Stage V sporulation protein G (SpoVG) from *Methanobrevibacter* sp. poses a mixed chemical problem at the site studied here. One side of the site is helical and presents Ile82 and Leu89 close to the carboxylates of Glu86 and Glu90. The other is built from strands and loops, where Asp24 and Asp51 lie near Gln22, Gly26 and Val28. A binder must therefore answer several negative charges while still covering small greasy patches, and it must do so with side chains that fit between them.

The binder was a nanobody, a single antibody domain that contacts its target mainly through three loops, CDR1, CDR2 and CDR3. Its residues are numbered sequentially along the chain shown, not by an antibody scheme. Every structure and every outcome below is a structure prediction model's reading of the interface; nothing was measured at the bench.

Target sequence: MKKPEKKTESVVKSIEVTRAKQFDNGGVVFDVVINDVTIYGCRVIEYKGGDFVSFPSRKGSDDKYYNHVYVKLTDEDSKEIISQVEKKLEE

Starting nanobody: QVQLVESGGGLVQPRGSLRLSCAASGFTGRLIKMSWYRQAPGKEREMVSTILVMSGITNYSDSVKGRFTISRDNAKNTVYLHMNSLKPEDTAVYYCNALVKGRRPWGQGTQVTVSS

The two are predicted to dock like this:
Amino acid sequence: MKKPEKKTESVVKSIEVTRAKQFDNGGVVFDVVINDVTIYGCRVIEYKGGDFVSFPSRKGSDDKYYNHVYVKLTDEDSKEIISQVEKKLEE
Amino acid sequence: QVQLVESGGGLVQPRGSLRLSCAASGFTGRLIKMSWYRQAPGKEREMVSTILVMSGITNYSDSVKGRFTISRDNAKNTVYLHMNSLKPEDTAVYYCNALVKGRRPWGQGTQVTVSS
Repeated sequence: MKKPEKKTESVVKSIEVTRAKQFDNGGVVFDVVINDVTIYGCRVIEYKGGDFVSFPSRKGSDDKYYNHVYVKLTDEDSKEIISQVEKKLEE
Repeated sequence: QVQLVESGGGLVQPRGSLRLSCAASGFTGRLIKMSWYRQAPGKEREMVSTILVMSGITNYSDSVKGRFTISRDNAKNTVYLHMNSLKPEDTAVYYCNALVKGRRPWGQGTQVTVSS
């Protein structure tokens, strides 16, 4: 039996959101330390009714977006980051 | 401007139930946090329940824990307070408060009266 006890292994060992801001247009940006790597300029984006972490990216000459950095997040990792963003916005 | 409209208050007997709603409008983007407070005559306003809207994490005061449930409908920018096992001590004006775009607006309140 393959499934139940097996947990999806996360590469994330630590998460600390260090700054967060909501702009006048409602957009949310934040900085986060993941596994001792500081990532500036992350965003929380809405897609199909859900909220997701978006890592810094650039728009290429082909109009496609290319990440500068990417960390594979489990759903639990994403929820923890977003909750820390929400708490930081309260300060 | 951001507007919060509470509804669902009323007169109810002890051990009854009510559902309050708070609808938020007049902004773009997400609510960050939504909270229910209440104020009984002669008392200070007190926190009842909160929800972090994007993550869904909730908190409750000890006096309502186990009896009240906060929930959200993000598509409608609305939160609900499901109140069960109501007691006379729950009688108060219930206010919603939001955190959005750095502001903390309040609604006008809805009266809940629990009496035998």

In the starting model, Arg30 and Lys33 of CDR1 formed salt bridges with target Asp51 and Glu90, CDR2 lay along Glu86, and CDR3 reached Asp24 and Glu90. This design was the first reference. Each variant was compared with the reference of its moment, and replaced it only if predicted to bind better.

## Met54 to histidine

The predicted effect of Met54His on binding was strongly negative. In the reference, Met54 in CDR2 lay against target Asp51 and Glu86, and its backbone hydrogen-bonded to Glu86. In the variant, the model could not place His54 with any confidence. The likely reason is that the more polar, less flexible imidazole ring was a poor stand-in for methionine's pliable, greasy chain. The reference was unchanged.

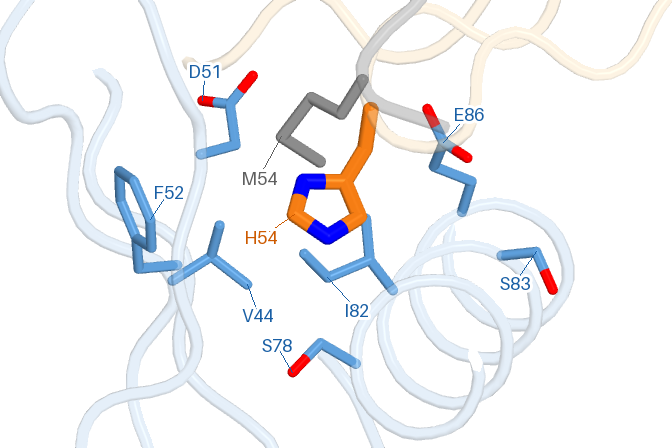
Met54His with target residues Asp51 and Glu86 among those drawn, the variant laid onto the earlier pose; the old side chain is gray, the new one orange and the target's residues blue. Here and below, any dashes link polar atoms that lie close in one sampled model; the discussion ignores those that don't recur across predictions.

## Val53 to alanine

The next substitution was Val53Ala, also in CDR2, and binding was predicted to worsen. The listed contact did not change: the backbone of residue 53 hydrogen-bonded to target Glu86 before and after. What differed was the side chain, which became smaller. Lost bulk may have left the loop less well supported, but the contacts themselves do not show this. Valine was retained.

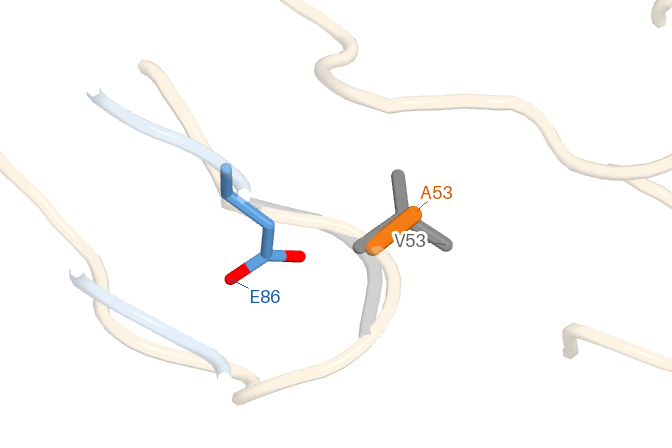
Val53Ala beside target residue Glu86.

## Arg103 to glutamine

Upon Arg103Gln, the complex with the target was predicted to form more readily. Position 103 is in CDR3, and neither the arginine nor the glutamine held a steady contact with the target. The substitution exchanged a positive charge for a neutral, polar side chain, but the contacts offer no explanation for the gain. Gln103 was carried forward, and the design containing it became the new reference.

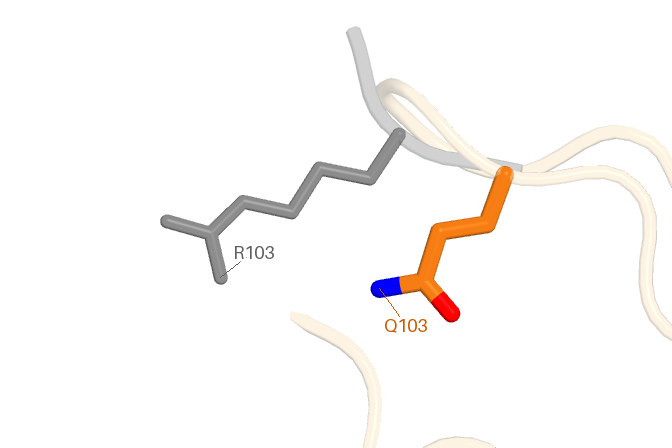
Arg103Gln in CDR3, with no target residue close enough to be drawn.

## Gly29 to serine

Gly29Ser was predicted to be highly unfavorable for binding. In the reference, Gly29 in CDR1 paired backbone to backbone with target Asp24. Ser29 instead used its side chain to hydrogen-bond to the backbone of Asp24. Nearby, Arg30 lost its packing on Gly26, and Ser55 lost its packing on Ile82. The added side chain, small as it is, probably disturbed a close approach that glycine allowed. Glycine stayed in place.

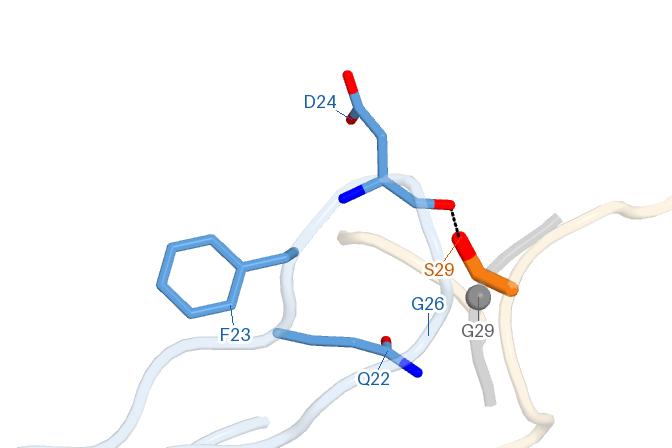
Gly29Ser with target residues Gln22, Phe23, Asp24 and Gly26.

## Arg30 to threonine

Arg30Thr came next, and it was predicted to hurt binding to the target badly. Arg30 in CDR1 formed a salt bridge with target Asp51, packed on Gly26, and hydrogen-bonded to Gln22 through its backbone. Thr30 could not be positioned reliably by the model. Threonine is short and uncharged, so it could not replace the salt bridge, which probably accounts for much of the loss. The reference kept its arginine.

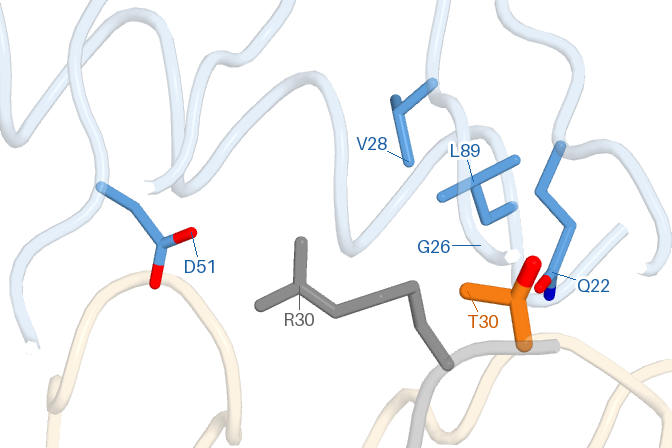
Arg30Thr with target residues Gln22, Gly26 and Asp51 among those drawn, the variant laid onto the earlier pose.

## Ile32 to histidine

Our model suggested that Ile32His severely hinders recognition of the target. Ile32 in CDR1 packed against Leu89 and Glu86 on the target's helical side. With histidine there, no trustworthy placement emerged for the residue. A polar ring was presumably a poor partner for the greasy surface of Leu89. Isoleucine was kept.

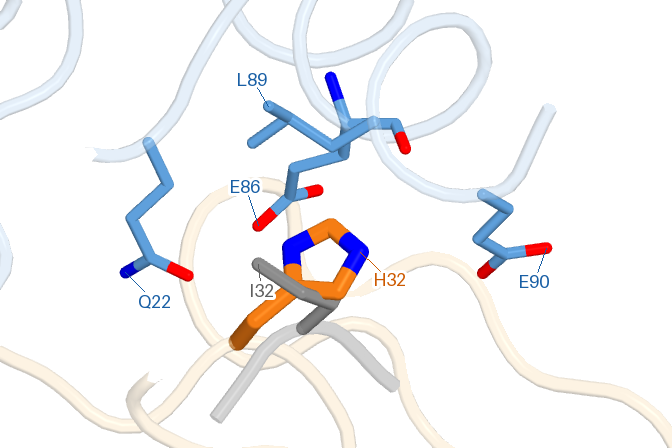
Ile32His with target residues Gln22, Glu86, Leu89 and Glu90.

## Ser55 to threonine

The effect of Ser55Thr on binding was predicted to be negative. Ser55 in CDR2 packed on target Ile82 and Ser83 and hydrogen-bonded to Glu86 through both backbone and side chain. Thr55 retained all of this and added packing on Lys79 and Glu86. The costs appeared elsewhere: Gly29 lost its backbone pairing with Asp24, and Lys101 lost its salt bridge with the same residue. The extra methyl group may have pushed the nanobody slightly out of register. Serine remained in the reference.

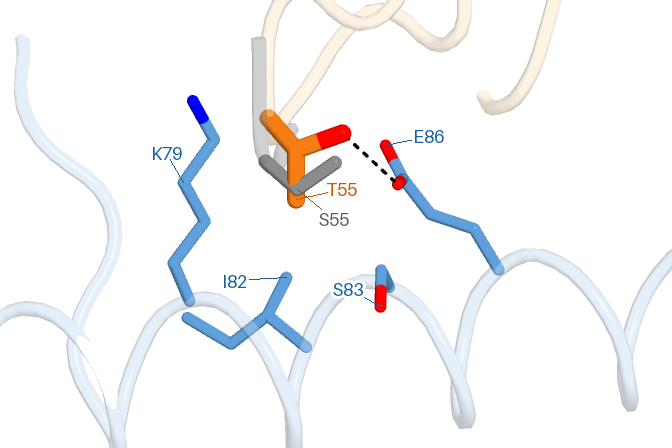
Ser55Thr with target residues Lys79, Ile82, Ser83 and Glu86.

## Ser55 to glycine

At the same position, the consequences of Ser55Gly were predicted to be severe: binding worsened greatly. Glycine has no side chain with which to pack on target Ile82 and Ser83 or to hydrogen-bond to Glu86, and the model gave no dependable position for the residue. Losing the hydroxyl group, together with the greater flexibility of glycine, is a plausible cause. The reference again kept Ser55.

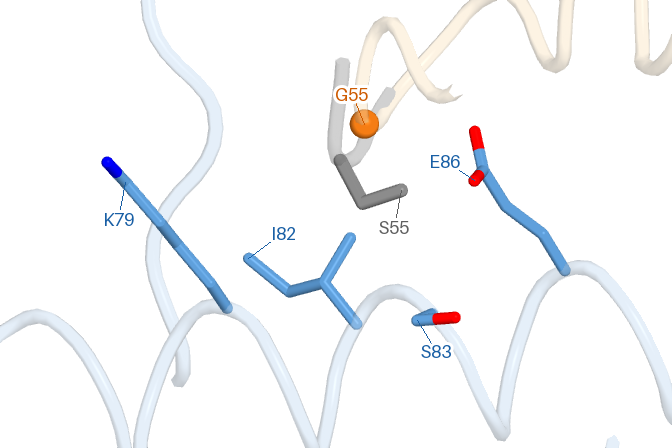
Ser55Gly with target residues Lys79, Ile82, Ser83 and Glu86.

## Lys33 to glutamine

Upon Lys33Gln, the complex was predicted to form less readily. Lys33 in CDR1 packed on target Glu90 and formed a salt bridge with it. Gln33 still reached Glu90, but with a hydrogen bond only. Arg104 in CDR3 also lost its hydrogen bond to the backbone of Glu90. A neutral amide probably answered the carboxylate less strongly than a positive charge did. Lysine was retained.

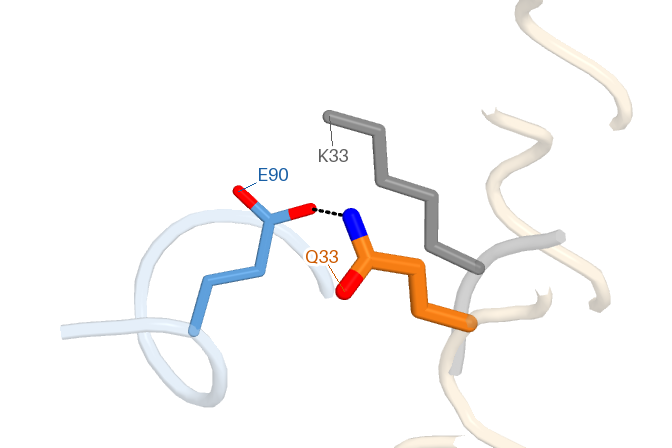
Lys33Gln beside target residue Glu90.

## Leu52 to glutamine

Leu52Gln was predicted to be favorable for binding. In the reference, Leu52 in CDR2 packed on target Ser83, Glu86 and Lys87, a mostly polar stretch of helix. Gln52 still packed on Glu86 and gained hydrogen bonds to Ser83 and Glu86, while Thr28 in CDR1 newly packed on Asp24. A polar side chain probably suited these polar neighbors better than a greasy one. Gln52 was carried forward alongside Gln103 in a new reference.

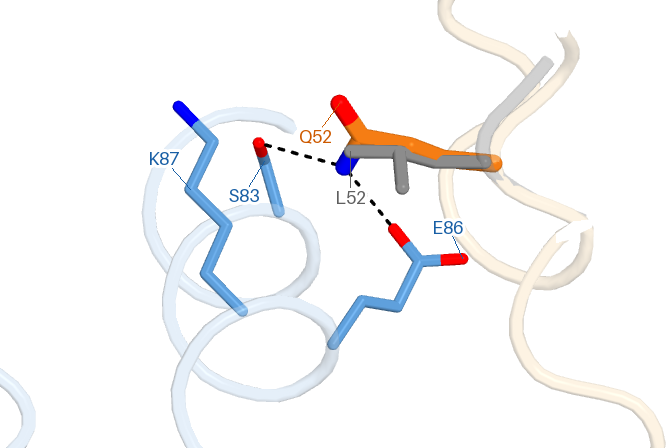
Leu52Gln with target residues Ser83, Glu86 and Lys87.

## Ser55 to isoleucine

Ser55Ile returned to CDR2, and it was predicted to hurt binding to the target severely. The serine's packing on target Ile82 and Ser83 and its hydrogen bonds to Glu86 were the contacts at stake. Ile55 was not placed with confidence. Isoleucine is bulkier and has no hydroxyl group to offer Glu86, so both size and polarity probably counted against it. Serine stayed.

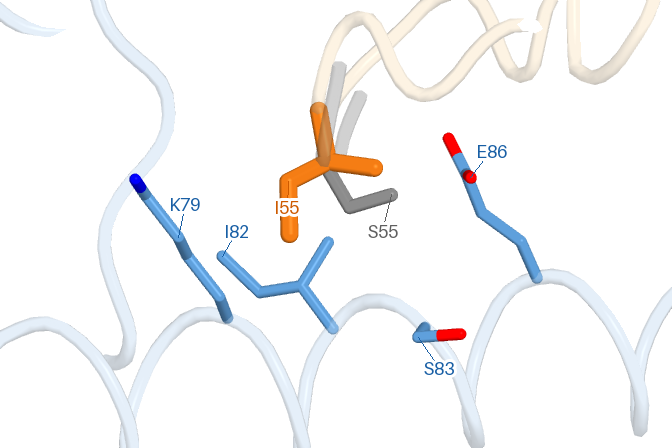
Ser55Ile with target residues Lys79, Ile82, Ser83 and Glu86.

## Gly29 to asparagine

Our model suggested that Gly29Asn hinders recognition of the target. The backbone pairing between Gly29 and target Asp24 disappeared, and Asn29 made only weak, glancing contacts with residues 22 to 26. Lys33 gained packing on Glu90 and Met54 gained packing on Val44, but Thr28 came away from Asp24 and Arg30 from Gly26. As with serine, a side chain at this position probably interfered with the close fit of the loop. The reference kept glycine.

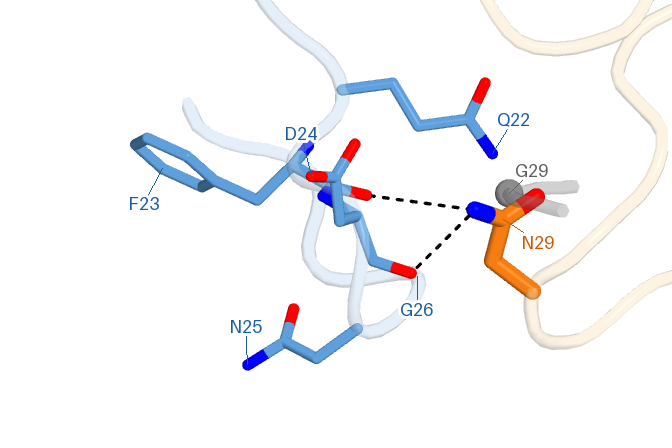
Gly29Asn with target residues Gln22, Phe23, Asp24, Asn25 and Gly26.

## Gly29 to leucine

The effect of Gly29Leu on binding was predicted to be negative. Leu29 packed on target Asp24 and Asn25, so it touched the target more firmly than asparagine had, yet the backbone pairing with Asp24 was again missing. Thr28 and Arg30 also lost their packing on Asp24 and Gly26. A large greasy side chain beside a charged and a polar residue was probably a poor match. Glycine was retained.

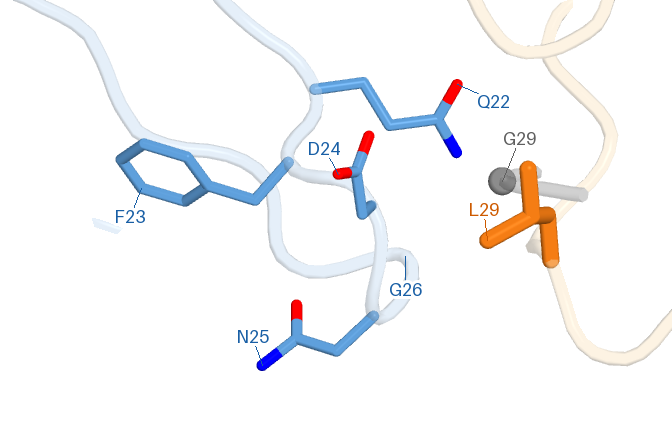
Gly29Leu with target residues Gln22, Phe23, Asp24, Asn25 and Gly26.

## Arg30 to leucine

With Arg30Leu, binding was again predicted to worsen. The backbone hydrogen bond from residue 30 to target Gln22 survived, and the leucine side chain settled on Val28 and Val44. The salt bridge with Asp51 was gone, as was Gly29's backbone pairing with Asp24. New greasy contact apparently did not make up for the missing positive charge. The reference remained as it was.

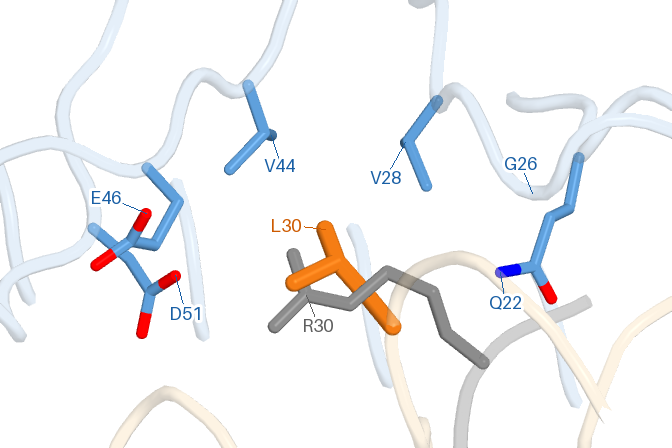
Arg30Leu with target residues Gln22, Val28, Val44 and Asp51 among those drawn.

## Ile32 to glutamine

Upon Ile32Gln, the complex was predicted to form far less readily. Where Ile32 had packed on target Glu86 and Leu89, Gln32 made only slight contact with them and with Gln22. Arg104 also lost its hydrogen bond to the backbone of Glu90. Like histidine, glutamine is polar, and it was probably ill suited to covering Leu89. Isoleucine was kept.

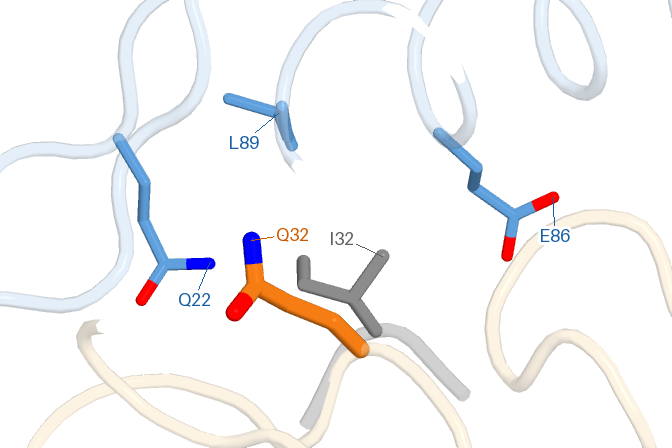
Ile32Gln with target residues Gln22, Glu86 and Leu89.

## Gly29 to isoleucine

Gly29Ile was predicted to be strongly unfavorable for binding. Ile29 packed on target Asn25 and Gly26, but the backbone pairing with Asp24 was lost, along with the packing of Thr28 on Asp24 and of Arg30 on Gly26. The bulk of the side chain, branched close to the backbone, probably kept the loop from its former position. Glycine held its place in the reference.

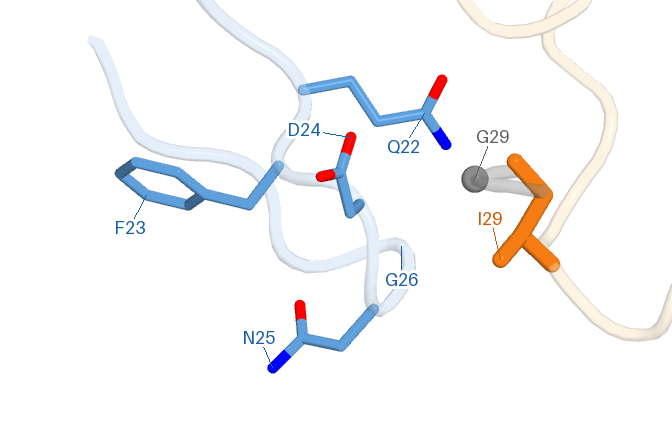
Gly29Ile with target residues Gln22, Phe23, Asp24, Asn25 and Gly26.

## Arg30 to lysine

The last substitution at position 30 was Arg30Lys, and it was predicted to leave binding about the same. Lys30 preserved the salt bridge with target Asp51 and the backbone hydrogen bond to Gln22, and added a salt bridge with Glu46. Against this, Gly29 lost its backbone pairing with Asp24, and Ser55 its packing on Ile82. The retained positive charge probably explains why the change was tolerated. With no predicted gain, Arg30 stayed in the reference.

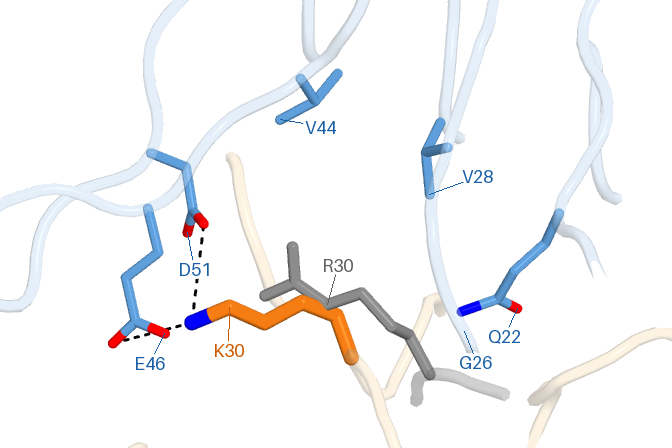
Arg30Lys with target residues Gln22, Glu46 and Asp51 among those drawn.

## Leu99 to valine

Our model suggested that Leu99Val enhances recognition of the target. Position 99 is in CDR3, where the leucine packed on target Glu90. The shorter valine packed on the same residue, and no other contact changed. A smaller side chain may simply have fitted better there, but the contacts do not settle the matter. Val99 was carried forward.

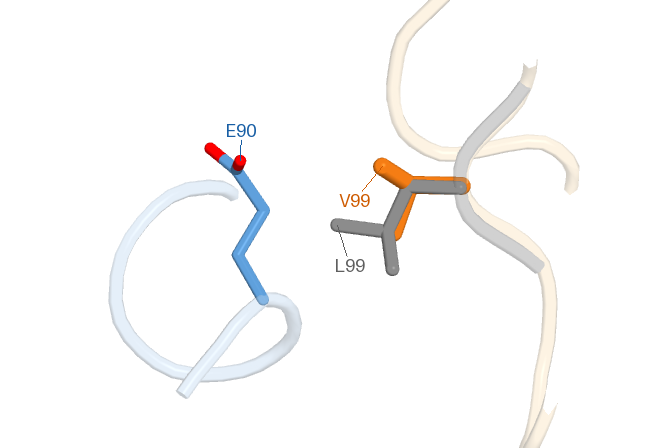
Leu99Val beside target residue Glu90.

The best design overall thus combined Arg103Gln, Leu52Gln and Leu99Val, and it was predicted to bind far better than the starting nanobody.

Final nanobody: QVQLVESGGGLVQPRGSLRLSCAASGFTGRLIKMSWYRQAPGKEREMVSTIQVMSGITNYSDSVKGRFTISRDNAKNTVYLHMNSLKPEDTAVYYCNAVVKGQRPWGQGTQVTVSS

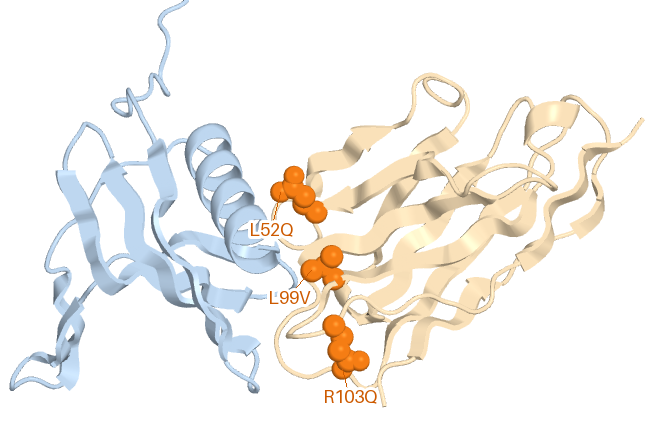
The whole final complex, with the target in pale blue, the nanobody in pale orange, and the side chains that differ from the start shown as orange spheres.

## What this target asks of a binder

The predictions favor a binder that meets the target's carboxylates with positive charge. Position 30 needs a basic side chain facing Asp51: arginine and lysine were predicted to be equivalent, whereas leucine and threonine were worse. Position 33 favors lysine opposite Glu90, since glutamine kept a hydrogen bond but not the predicted strength.

Greasy contact is worth keeping where the target is greasy. Isoleucine at position 32 covers Leu89, and both polar replacements were predicted to be highly damaging. At position 54, methionine was strongly preferred to histidine, and at position 53 valine was preferred to alanine, although the contacts explain the latter poorly. Where CDR2 meets Ser83 and Glu86, position 52 instead favors glutamine, which can hydrogen-bond to both.

Two positions call for small, specific residues. Serine at position 55 combines a hydroxyl group with modest size; glycine, threonine and isoleucine were all predicted to be worse, threonine less severely. Glycine at position 29 allows backbone pairing with Asp24, and each of the four side chains tried there was unfavorable. That pairing cannot be the whole story, however, because it was also lost in the neutral Arg30Lys variant.

In CDR3, valine at position 99 and glutamine at position 103 were predicted to help, for reasons the contacts leave open. Lys101 and Arg104, which reach Asp24 and Glu90, were never varied, so their importance is only suggested by the model. What the predictions advise against is removing positive charge beside Asp51 or Glu90, placing polar groups over Leu89, and adding side chains where glycine lies close to Asp24.